Researcher: A tryptophan sits among the helices of this site, with aliphatic side chains and an arginine nearby. The target is the C-terminal oligomerisation domain-containing co-chaperone HscB from Agaricomycetes, and the binder is a 76-residue minibinder.

Target: MSYHEVMGFNYQPNPFQLDHSTLRARFLALQRLVHPDRWAVKSPTSGEIAARVSEAVNTINSHLSNPFLRTAYILQREGVASESESILDDPDVVMEVMEVREALEEAESEEEVERIRLQNQERLKAVEAELSQLVAAKAWDSVATAATRLKYLQGIEQAARAWPHSVHDH

Starting binder: DDDEDEELAEEFQEALEEFIESYAEEAEESGSEVTLEEVAEALRKFFESKLDSLGGKSAKEKYSRALDALVELLEQ

Modeller: Every structure and binding effect here is predicted by computation, and none is measured. Each variant is compared with the incumbent, the best design so far.

Researcher: Binder R65, in helix 3, rests against target E5. Give me a call on R65L: keep, cut, or indifferent?

Modeller: Indifferent; predicted binding is flat. Leucine still meets target E5 and also reaches M1, so a positive charge seems unnecessary here.

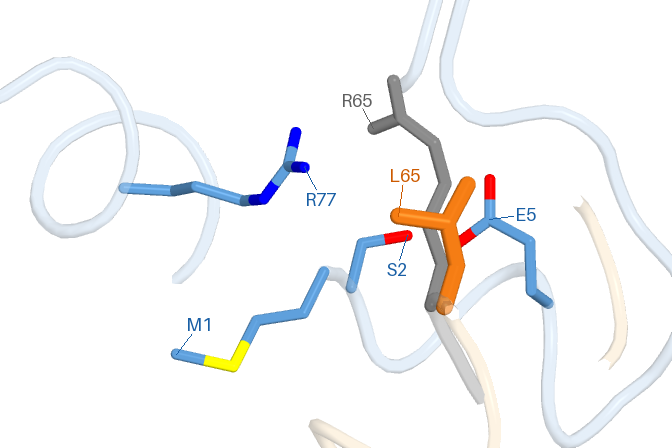
R65L by target M1, S2, E5 and R77, with the old side chain gray, the new one orange and target residues blue. Each close-up shows one of several predicted models, with close polar atoms joined by dashes; the text counts only contacts that most of the models share.

Researcher: Binder A24, in helix 1, lies against target T45 and S46. Is A24N a gain or a loss?

Modeller: Seemingly a large loss, with no reliable placement predicted for the binder. The helices probably approach too closely here to admit asparagine.

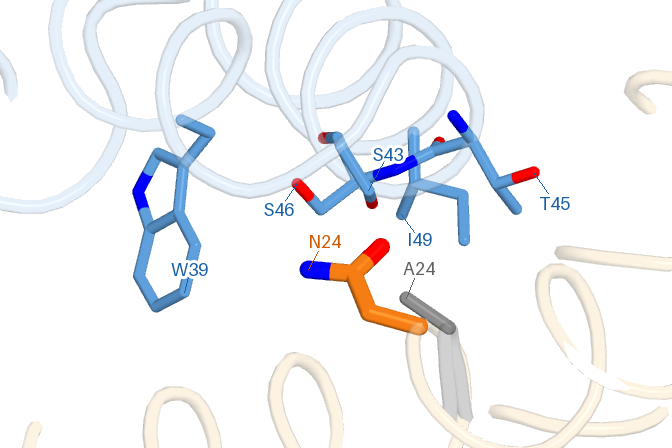
A24N laid onto the incumbent's pose, by target W39, S43, T45, S46 and I49.

Researcher: Binder E17, in helix 1, forms a salt bridge with target R38 and leans on the tryptophan, W39. Is E17L stronger or weaker?

Modeller: Neither; predicted binding is about equal. Leucine keeps the target W39 contact and gives up the bridge. Exposed ion pairs often contribute little because water competes for both charges, which may apply here.

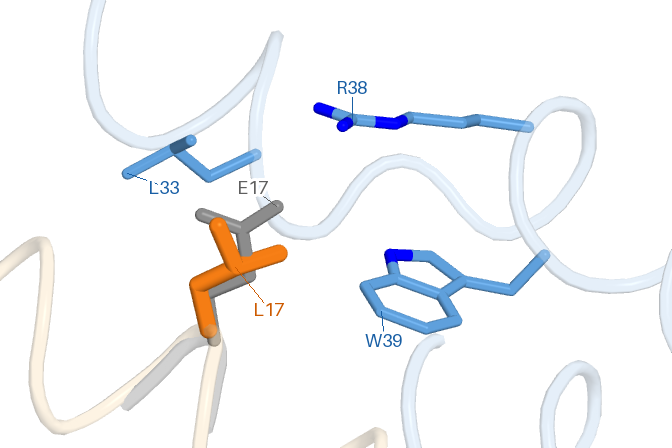
E17L by target L33, R38 and W39.

Researcher: Back to binder A24, against target T45 and S46. Does A24V outperform the incumbent?

Modeller: No, it is predicted to underperform badly, and its pose is uncertain. Polar and nonpolar replacements both suffer, suggesting that size is the problem. Valine's branching also suits a helix less well.

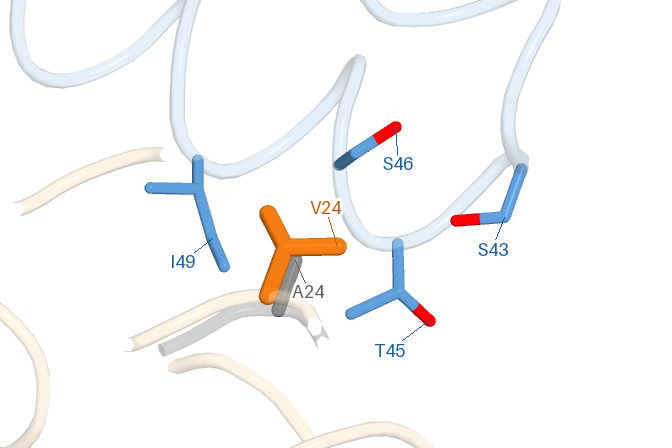
A24V by target S43, T45, S46 and I49.

Researcher: Binder I20, in helix 1, nestles among target V34, W39, I49 and A50. Keep or cut I20M?

Modeller: Indifferent; modelled binding holds level. Methionine loses target V34 but retains the others, so this hydrophobic patch apparently accepts another nonpolar shape.

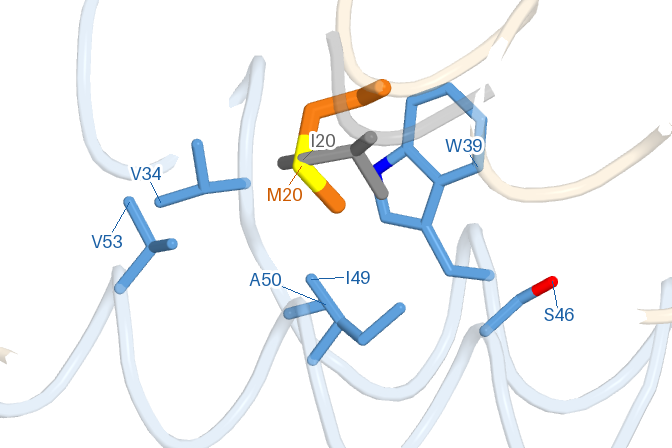
I20M by target V34, W39, S46, I49, A50 and V53.

Researcher: Is E17M a gain or a loss, given that binder glutamate's hold on target R38 and W39?

Modeller: A wash, by prediction. Like leucine, methionine lies on target W39 without the salt bridge. Covering the ring may be all this position needs to do.

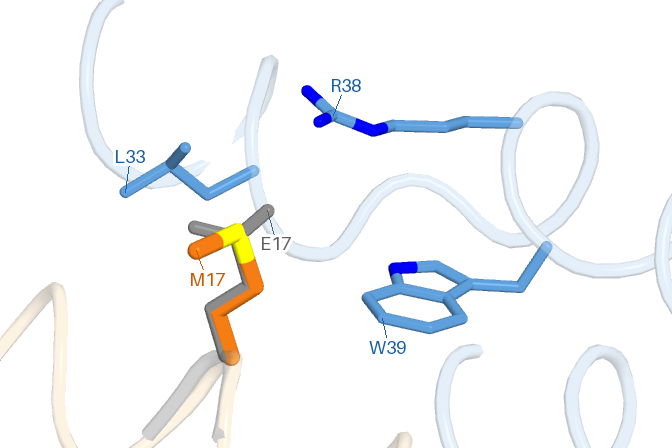
E17M by target L33, R38 and W39.

Researcher: I20D replaces the binder isoleucine touching target V34, W39, I49 and A50. Stronger or weaker?

Modeller: Much weaker in the prediction, with no dependable pose. Aspartate would probably have to shed its water among nonpolar groups that offer its charge no partner.

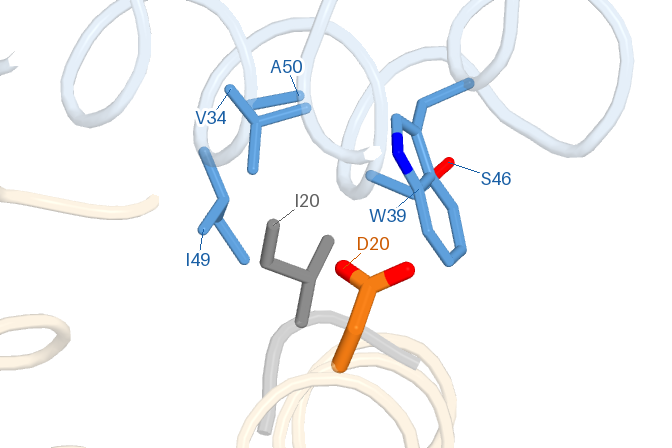
I20D laid onto the incumbent's pose, by target V34, W39, S46, I49 and A50.

Researcher: Binder V39, in helix 2, contacts target I49. Does V39A outperform the incumbent?

Modeller: No, it is expected to underperform. Alanine only grazes target I49, and binder K62 loses its contacts with target E5 and G8. The shorter side chain likely leaves a gap in the packing.

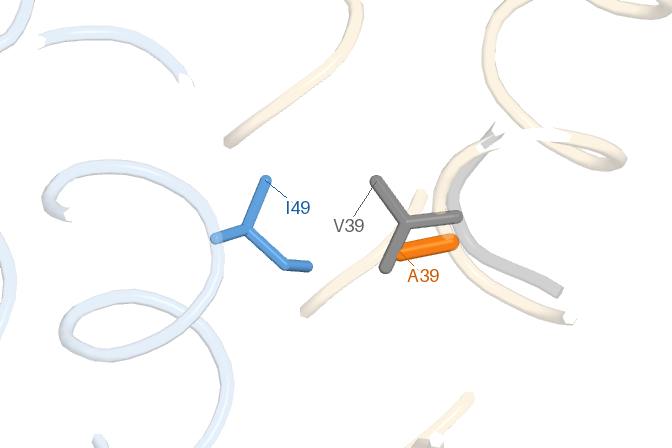
V39A by target I49.

Researcher: Binder A66, in helix 3, sits against target E5 and V6. What is your call on A66P?

Modeller: Cut; predicted binding worsens, and the docking is uncertain. Proline lacks the backbone NH that a helix uses for hydrogen bonding, so it may distort this stretch.

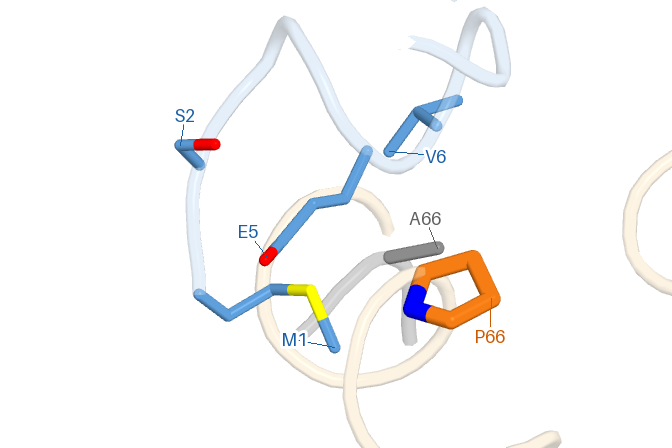
A66P by target M1, S2, E5 and V6.

Researcher: Binder A27, in helix 1, just brushes target T45. Is A27Y a gain or a loss?

Modeller: Seemingly a loss, as computed, with no trustworthy pose. A light contact need not mean spare room, and the ring may crowd the target's helix.

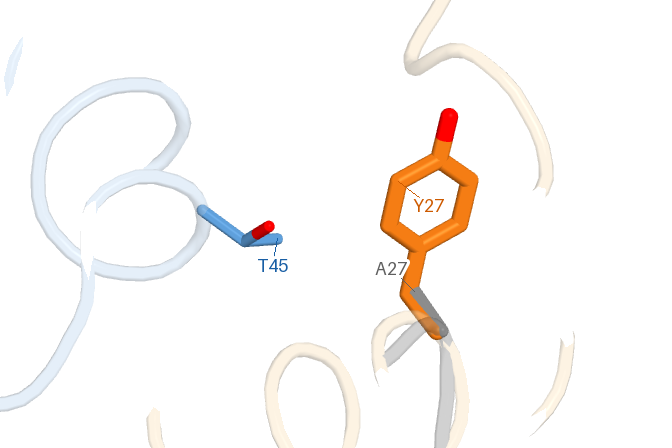
A27Y by target T45.

Researcher: Binder D5, early in helix 1, makes glancing contact with target G8, N10 and R26. Is D5G stronger or weaker?

Modeller: Neither; about equal in the model. Glycine still skims target G8 and R26. The aspartate probably contributes little at this edge.

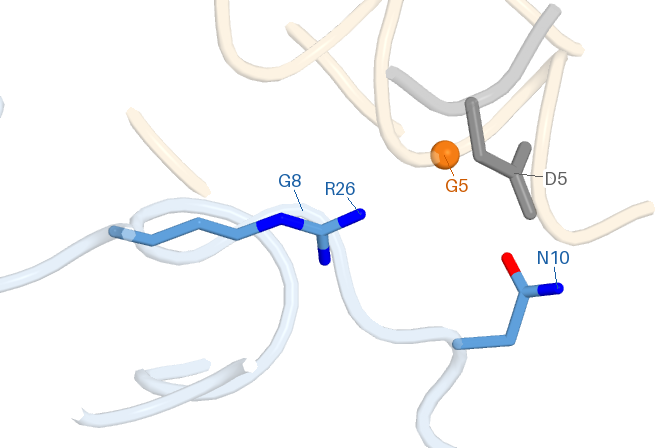
D5G by target G8, N10 and R26.

Researcher: Binder E28, in helix 1, hydrogen-bonds to target S43 and rests on T45. Does E28D outperform the incumbent?

Modeller: No, they are predicted to perform alike. Aspartate hydrogen-bonds to both target S43 and T45, so either acid seems able to satisfy these hydroxyl-bearing residues.

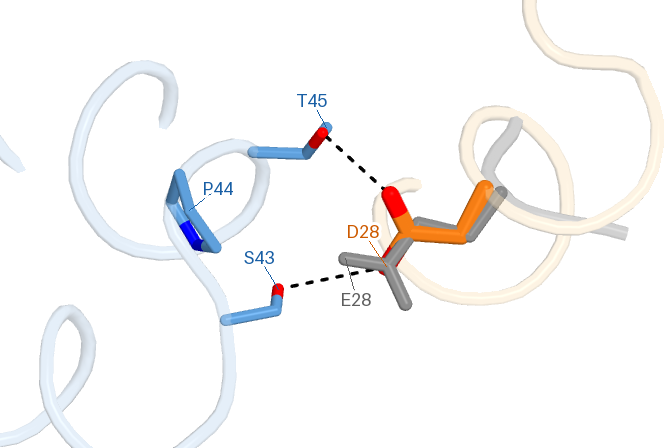
E28D by target S43, P44 and T45.

Researcher: Binder V39 again, in contact with target I49. Keep, cut, or indifferent on V39I?

Modeller: Keep; predicted binding improves greatly, and this becomes the incumbent. Isoleucine holds target I49 and extends to R52. Elsewhere, binder Q13 gains a hydrogen bond to the backbone of target R26. With alanine worse and isoleucine better than valine, the likely explanation is a space that rewards fuller nonpolar packing.

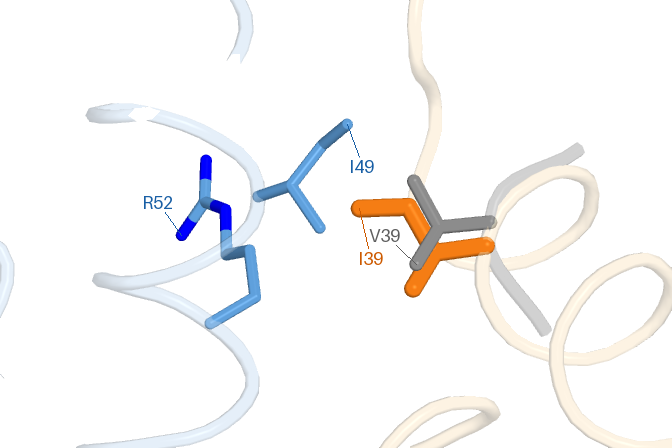
V39I by target I49 and R52.

Researcher: On that V39I background, binder A9 in helix 1 touches target R26. Is A9L a gain or a loss?

Modeller: Seemingly neither, in predicted binding. Leucine adds target M7 and G8, but binder F12 leaves target V6 and binder Q13 loses its new hydrogen bond. The gains and losses may cancel.

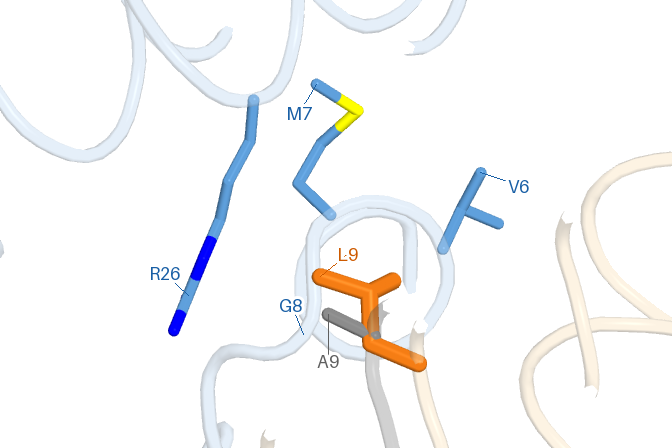
A9L by target V6, M7, G8 and R26.

Researcher: Binder E72, in helix 3, scarcely reaches target M1. Is E72D stronger or weaker?

Modeller: Neither; the predictions are about equal. Aspartate makes no lasting contact with the target, suggesting that the original touch matters little.

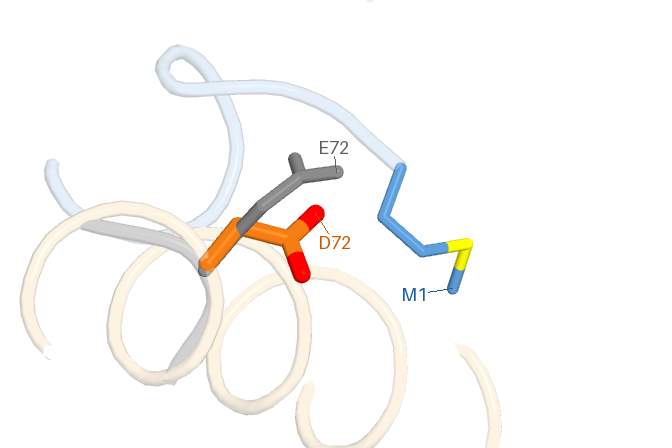
E72D by target M1.

Researcher: Binder Q13, in helix 1, lies on target L30 and hydrogen-bonds to the backbone of R26. Does Q13H outperform the incumbent?

Modeller: Yes, it is predicted to outperform, and it joins V39I in the incumbent. Histidine stays on target L30 and hydrogen-bonds to the backbone of V6 instead. Its rigid ring may combine packing and bonding more effectively. The contacts alone do not settle this, since binder A9 and F12 also lose their packing against target R26 and V6, respectively.

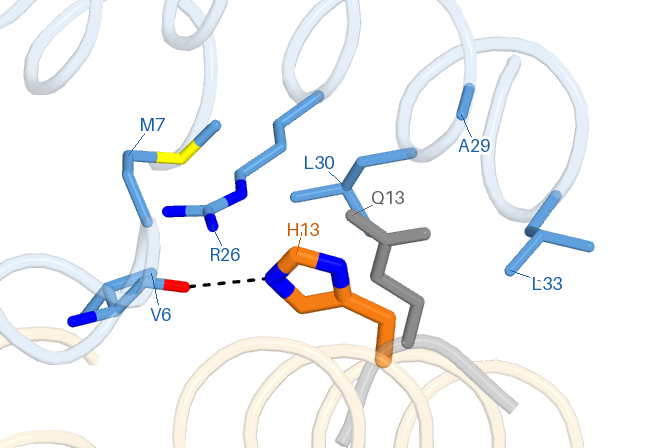
Q13H by target V6, M7, R26, A29, L30 and L33.

Researcher: Binder I20 still sits among target V34, W39, I49 and A50. What is your call on I20E?

Modeller: Cut; predicted binding worsens sharply, and no convincing pose emerges. Glutamate is close in length to the tolerated methionine yet fares like aspartate, which points to buried charge as the cause.

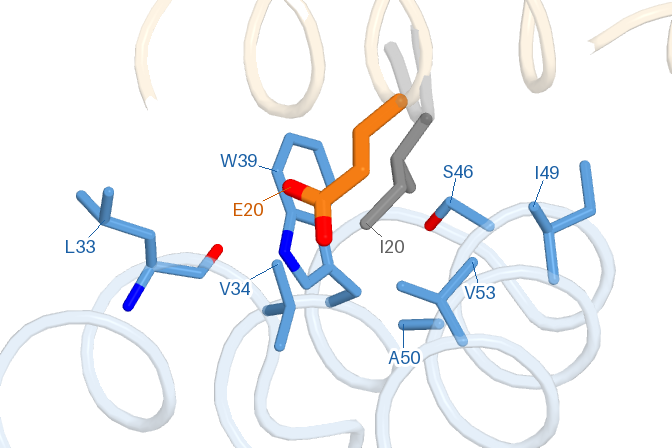
I20E laid onto the incumbent's pose, by target L33, V34, W39, S46, I49, A50 and V53.

Researcher: Binder E14, in helix 1, lightly touches target L33. Is E14Q a gain or a loss?

Modeller: A predicted wash. Glutamine is just as marginal against target L33, so the charge here appears unimportant.

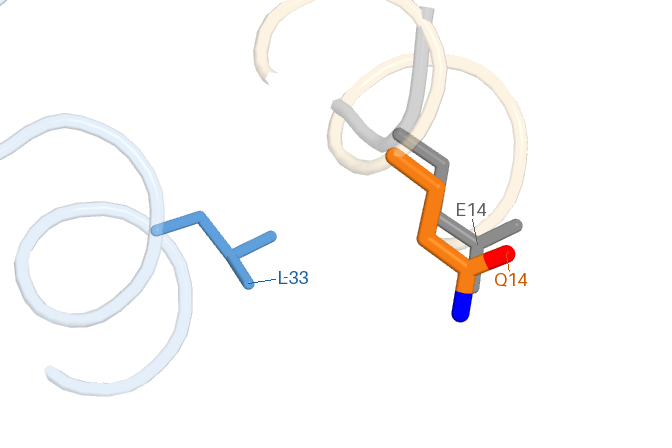
E14Q by target L33.

Researcher: Which design is best overall?

Modeller: The one carrying V39I and Q13H. Its predicted binding is far better than the starting design's, and its interface is modelled with confidence.

Final binder: DDDEDEELAEEFHEALEEFIESYAEEAEESGSEVTLEEIAEALRKFFESKLDSLGGKSAKEKYSRALDALVELLEQ

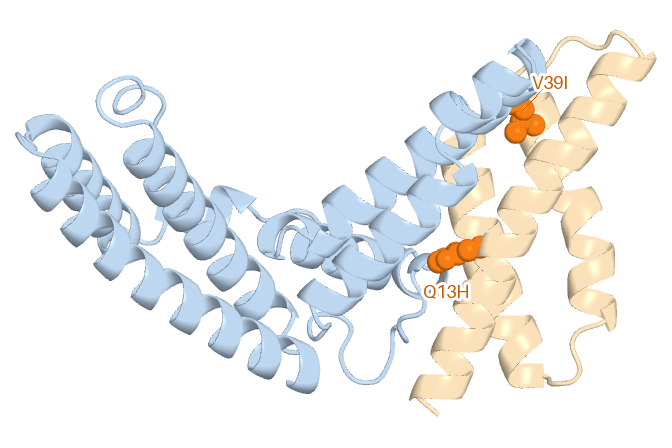
The final complex, with the target pale blue, the binder pale orange and side chains that differ from the start as orange spheres.

Researcher: What does this target want from a binder?

Modeller: The predictions favor a well-fitted nonpolar centre. Binder position 20 wants isoleucine or methionine against target W39, I49 and A50. Binder position 39 does best with isoleucine, reaching target I49 and R52. At binder position 13, histidine is favored, covering target L30 while hydrogen-bonding to the backbone of V6. Binder L70 on target V6, and L73 on target Y3, A56, T59 and I60, extend the modelled interface, though no variant tests them.

The rim looks more forgiving. Binder position 17 can cover target W39 with glutamate, leucine or methionine, position 28 takes either acid, and the changes at 5, 9, 14, 65 and 72 make little predicted difference.

The predictions favor keeping alanine at binder positions 24, 27 and 66. They argue against an acid at 20, shrinking 39, enlarging 24, a bulky ring at 27 and proline at 66.